Mutating a nanobody against an Hpt domain-containing protein

The starting design is a nanobody (VHH) modelled against a mostly helical surface of an Hpt domain-containing protein from Sphingobacteriaceae.

Target sequence, possibly one domain of the protein: MSTENEIIIDLTYLRDVASDNTEFMIEMIDIFLAQTPGYVEQLTTAVDQKDWSKMAELSHKIKPTMSFMGVESAKNTLGEIETKSRNQEDYEGIVAEFDKMKETFKMIFIKLEEKKIELIALG

Starting nanobody: AVQLQASGGGFVQPGGSLRLSCAASGFTFRYSTMGWFRQAPGKEREFVSYIGARGFSTYYEDSVKGRFTISRDNSKNTVYLQMNSLRAEDTATYYCAAASPFYLTTSEEDYDYWGQGTQVTVSS

Predicted starting complex, target first:
Amino acid sequence: MSTENEIIIDLTYLRDVASDNTEFMIEMIDIFLAQTPGYVEQLTTAVDQKDWSKMAELSHKIKPTMSFMGVESAKNTLGEIETKSRNQEDYEGIVAEFDKMKETFKMIFIKLEEKKIELIALG
Amino acid sequence: AVQLQASGGGFVQPGGSLRLSCAASGFTFRYSTMGWFRQAPGKEREFVSYIGARGFSTYYEDSVKGRFTISRDNSKNTVYLQMNSLRAEDTATYYCAAASPFYLTTSEEDYDYWGQGTQVTVSS
């Protein structure tokens, strides 16, 4: 298996926007950690209901947050869900990709907590 | 409650300048993307410019590039739009809007809070 740590999260963009301000980076990580479970819950409801319109709109709305935080796998999955939902095709594929994304978030949350600890130590 | 209060509009001749201000309250302004949009009579509202939370990420609609400058002062919870070299086609109601800091976006549907607007009229 590839080294999943190296490709799960890329905080380069966050660091650039923050201009290396560690306090801002910590706050953005906290906002992401606080909000993402709610996004997942809303999208889960839409997927369970096979609500094509809601799946498309939620995937579109959530995707910029993943792009900002460098969560490439989630960004790609949400892009696929959005496209398939707008075309009303491959519901089974949507369910499979969404379930995989939910598992990936468990690792992402751990990595972000670790990064936050590092940033706090730097001061 | 969230409030965005735009001001600084007025009447100006072609080639003139105006500076719009938008004072914000009721949310954490330093953690927001701020945008300016405009709507001419009988037309759809269109994107003008956005600025990221730290003030470094800016973007402009092509027709205003080089003439308009967006800026923000996080200590005053205020975003600005400096408008130079104004043209008749810049006549519109200008709205400020706020979005999540994760959104660097030109799409009005991504902005959660909206001001009531300030009128800019460019006429000779």

Numbering runs sequentially along each chain, not by an antibody scheme. In CDR1, R30 forms a salt bridge with target E27, and Y31 hydrogen-bonds to the same residue. In CDR2, A53 and R54 lie against target F24, and F56 against target S19. In CDR3, F102 nestles among target M28, I31, F32, T65, F68 and M69. Beside it, P101 meets target M28, L104 meets target Y13, and Y103 rests on target K61 and P64, hydrogen-bonding to the lysine's backbone.

All structures and effects here come from computing and comparing models of the interface, not from measurement. Each variant is judged against its parent, the best design so far.

Q: What does Y31R/Y103F do?

A: It is expected to reduce affinity, so the parent stays. Phenylalanine lacks the hydroxyl that Y103 offers the backbone of target K61, and arginine replaces the ring lying against target E27. The variant cannot be placed reliably on the target, and neither mutation can be blamed alone.

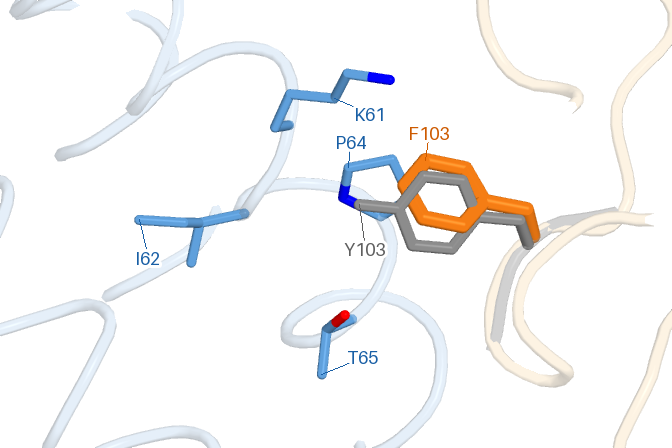
Y103F is shown near target K61 and P64, with the old side chain gray, the new one orange and target residues blue. Dashes in these pictures mark polar contacts in a single prediction; the discussion ignores those that don't recur across predictions.

Q: How does R30L/F102N fare?

A: The pair is expected to reduce affinity greatly and is dropped. Leucine cannot keep the salt bridge to target E27, and the small, polar asparagine probably suits the hydrophobic patch around target M28 and F68 poorly. This is inference, since the variant's pose is uncertain.

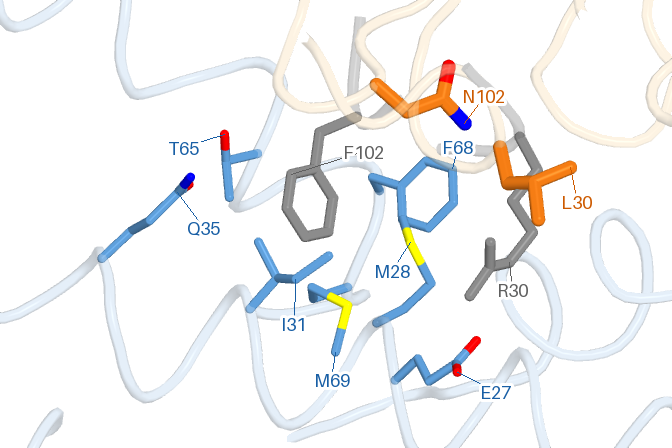
R30L/F102N is laid onto the parent's pose, near target E27, M28, I31 and F68.

Q: What comes of Y31P/F56L/Y103H?

A: Lower affinity is expected, and the parent is kept. Three aromatic residues that touch target E27, S19, K61 and P64 change at once. No dependable pose emerges to show which change matters.

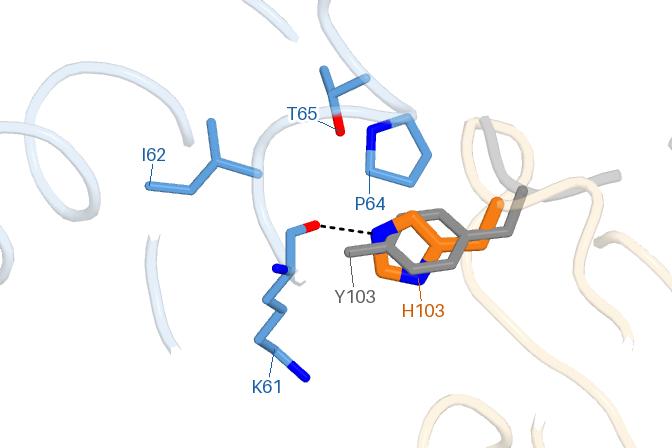
Y103H is shown beside target K61, P64 and T65.

Q: What is the effect of Y31N/S100D?

A: This variant is expected to enhance affinity and becomes the parent. N31 gives up the tyrosine's contacts with target E27 and settles against target I31. D100 hydrogen-bonds to target Q35, where serine had no lasting partner. Elsewhere, F56 gains contact with target N21, and L104 with target V17 and F68. A carboxylate is a good acceptor for a glutamine amide, which may help, but the two mutations are not tested apart.

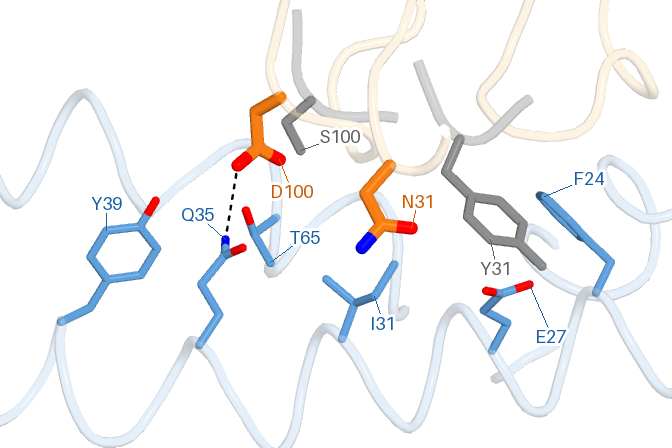
Y31N/S100D is shown with target E27, I31, Q35 and Y39.

Q: What happens with F102L?

A: A large reduction in affinity is expected, so F102 stays. The parent's ring touches target M28, I31, F32, T65, F68 and M69, whereas the leucine variant has no trustworthy placement. Leucine is also hydrophobic, so this single change suggests that the pocket needs the size or flat shape of the ring as well.

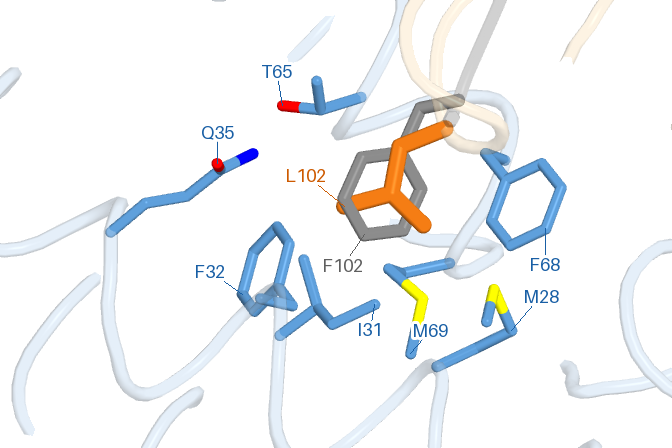
F102L is shown among target M28, I31, F32, F68 and M69.

Q: How does N31Y/Y103D compare with the parent?

A: It is expected to reduce affinity sharply and is set aside. Tyrosine returns in place of the asparagine touching target I31, while a short acid replaces the tyrosine that reaches target P64 and the K61 backbone. The pose is too uncertain to explain the loss or divide it between them.

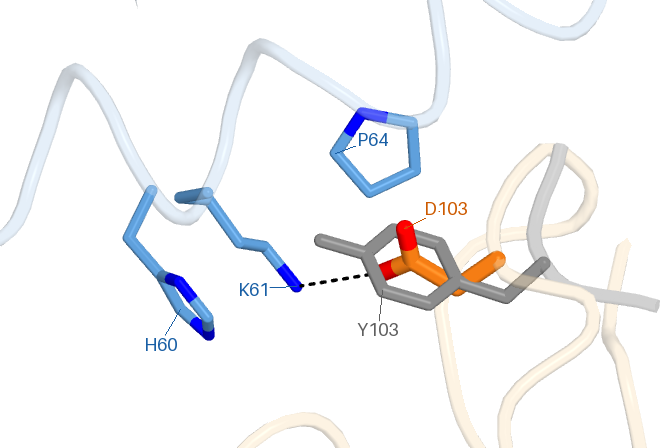
Y103D is shown near target H60, K61 and P64.

Q: What about F56N?

A: The mutation is expected to reduce affinity and is not kept. F56 lies against target N21 and F24, whereas N56 hydrogen-bonds to the backbone of target D16. A53 gains contact with target F24, but R54 loses a salt bridge to target E27, and L104 leaves target V17 and F68. The new polar bond apparently does not make up for the ring's packing.

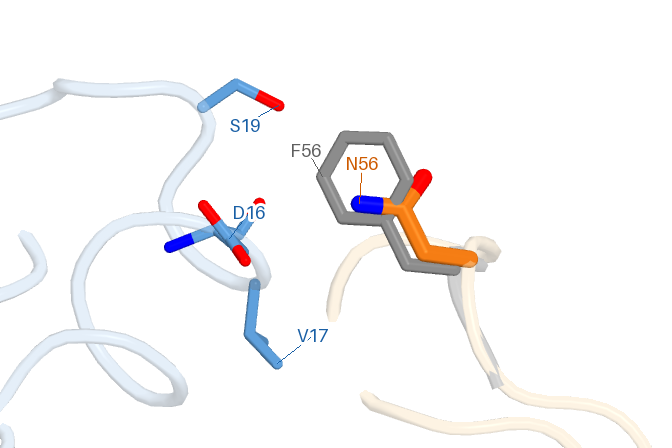
F56N is shown near target D16, V17 and S19, with the parent laid onto the new pose.

Q: What does S57P bring?

A: Enhanced affinity is expected, and P57 is carried forward. Serine only grazes target V17, while proline sits against it. Neighbouring F56 also picks up target V17 and lets go of target N21. Proline's compact nonpolar ring plausibly suits the valine, and it may steady CDR2.

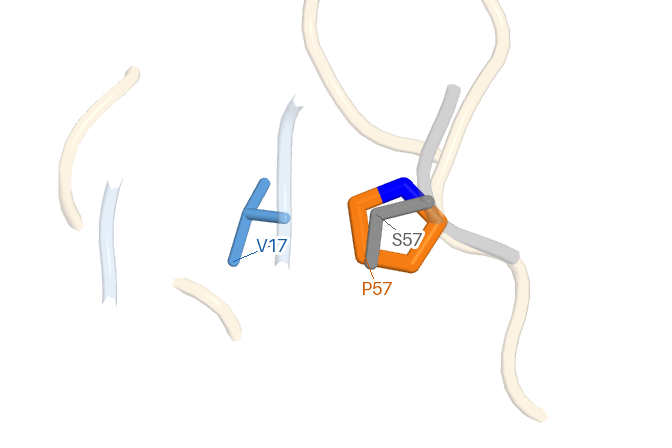
S57P is shown next to target V17.

Q: How does the design respond to R54E?

A: Affinity is expected to fall steeply, so the parent stands. Both side chains touch target F24, but glutamate exchanges the salt bridge with target E27 for a hydrogen bond to target N21. A negative charge near the acidic target residues E23 and E27 is a likely cause.

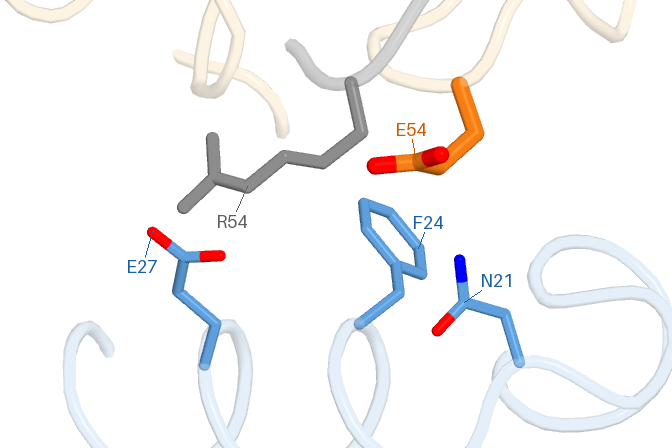
R54E is shown with target N21, F24 and E27.

Q: And R54Y/Y103Q?

A: Together they are expected to reduce affinity greatly, and neither is kept. Y54 stays on target F24 and meets target E27 through packing and a hydrogen bond instead of a salt bridge. Q103 retains the backbone bond to target K61 and contact with target P64, but no longer packs against the lysine. F56 comes away from target A18 and F24. The lost packing may matter, though neither mutation is isolated.

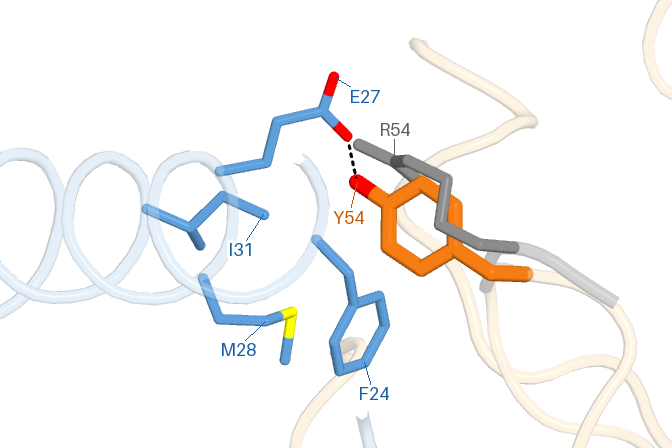
R54Y is shown with target F24, E27 and M28.

Q: What follows from P57L?

A: Much weaker affinity is expected, and proline remains. Leucine still touches target V17, but adjacent F56 loses target V17 and A18. Since both serine and leucine fare worse, proline may contribute by shaping the loop as well as by its nonpolar surface.

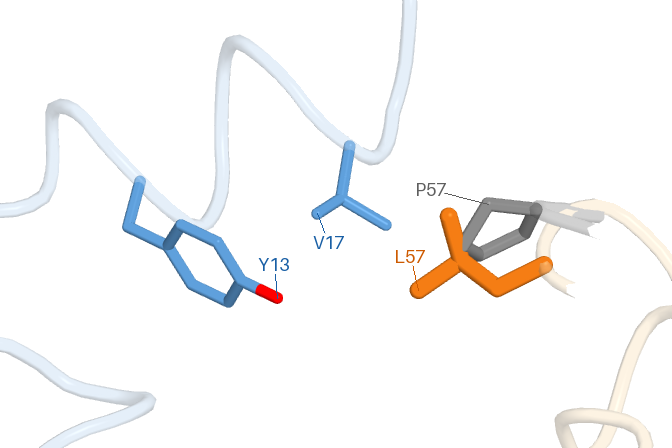
P57L is shown beside target Y13 and V17.

Q: What does L104D change?

A: It is expected to reduce affinity, so leucine stays. Aspartate trades packing on target V17 and F68 for a hydrogen bond to target Y13. A53 and P101 gain contact with target F24 and M28 respectively, but R54 loses its salt bridge to target E27, and F56 leaves target A18 and F24. A charge seems less suited to this nonpolar spot.

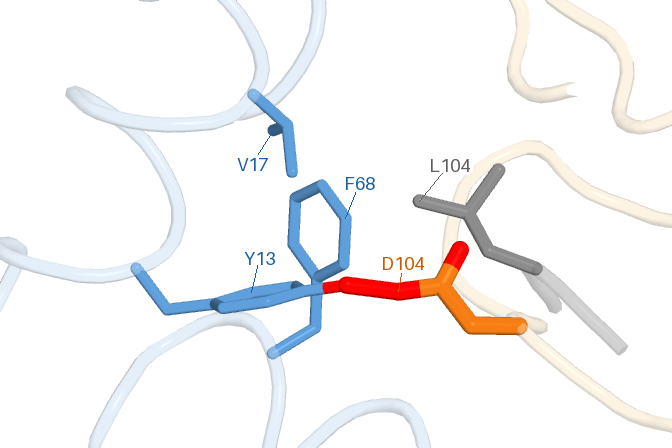
L104D is shown with target Y13, V17 and F68.

Q: How does R30L/Y103K/D110Y turn out?

A: The combination is expected to reduce affinity substantially and is discarded. Y110 packs against target H60, K61 and P64 and hydrogen-bonds to the histidine, where D110 hardly made contact. K103 keeps target P64 but bonds to target T65 instead of the K61 backbone. Meanwhile, L30 loses the salt bridge to target E27, P57 leaves target V17, and D100 loses hydrogen bonds to target Q35 and Y39. These scattered losses appear to outweigh the local gains.

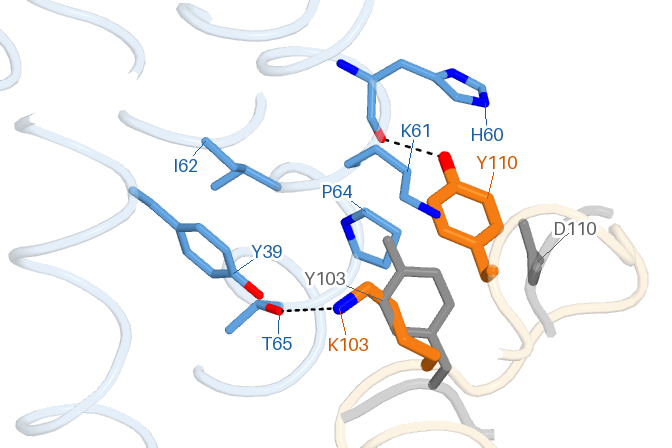
Y103K/D110Y is shown near target H60, K61, P64 and T65.

Q: What results from A53F/Y103D/T105S?

A: This set is expected to enhance affinity and becomes the parent. A53 has no consistent partner, whereas F53 reaches target F24, E27 and M28. D103 only brushes target P64, giving up the tyrosine's hold on target K61, and position 105 makes no stable contact either way. R54 adds a salt bridge to target E23 and P101 meets target M28, while F56 loses target V17. The new ring is a plausible contributor, though untested alone. Y103 is evidently replaceable in this setting.

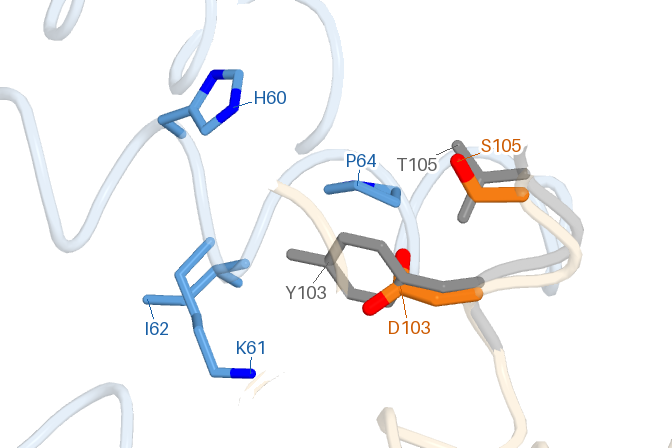
Y103D/T105S is shown near target H60, K61 and P64.

Q: Where does R54F/F56Y lead?

A: Affinity is expected to rise, and both mutations are kept. F54 gives up salt bridges to target E23 and E27 and instead lies across target N21, E23, F24 and E27. Y56 preserves the packing on target A18 and F24 and adds a hydrogen bond to the alanine's backbone. D103 settles onto target P64, while L104 loses target V17. Broader packing and the added bond may together outweigh the lost charge pairs.

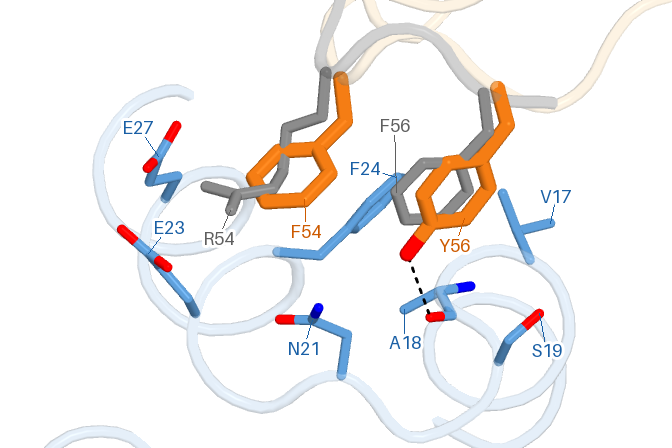
R54F/F56Y is shown with target A18, N21, E23, F24 and E27.

That variant is the best overall, with predicted affinity far above that of the starting design. It carries Y31N/A53F/R54F/F56Y/S57P/S100D/Y103D/T105S.

Final nanobody: AVQLQASGGGFVQPGGSLRLSCAASGFTFRNSTMGWFRQAPGKEREFVSYIGFFGYPTYYEDSVKGRFTISRDNSKNTVYLQMNSLRAEDTATYYCAAADPFDLSTSEEDYDYWGQGTQVTVSS

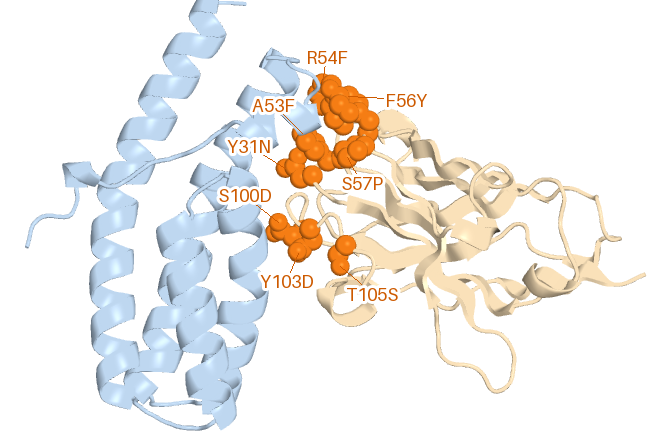
The final complex is shown with the target pale blue, the nanobody pale orange and side chains that differ from the start as orange spheres.

For this target, the predictions favor a hydrophobic centre with polar contacts around it. In CDR3, that means phenylalanine at 102 in the pocket around target M28, F32, F68 and M69, flanked by nonpolar P101 and L104. In CDR2, they favor aromatic rings at 53, 54 and 56 around target F24, with proline at 57 against target V17. At the edges of the final model, N31 touches target I31, D100 hydrogen-bonds to target Q35 and Y39, and D103 and D112 form salt bridges with target K61, though none of these is tested alone.

The predictions disfavor leucine at 102 or 57, an acid at 54 or 104, and asparagine in place of the ring at 56. In those last three cases, a new hydrogen bond does not compensate for the packing or charge pairing given up.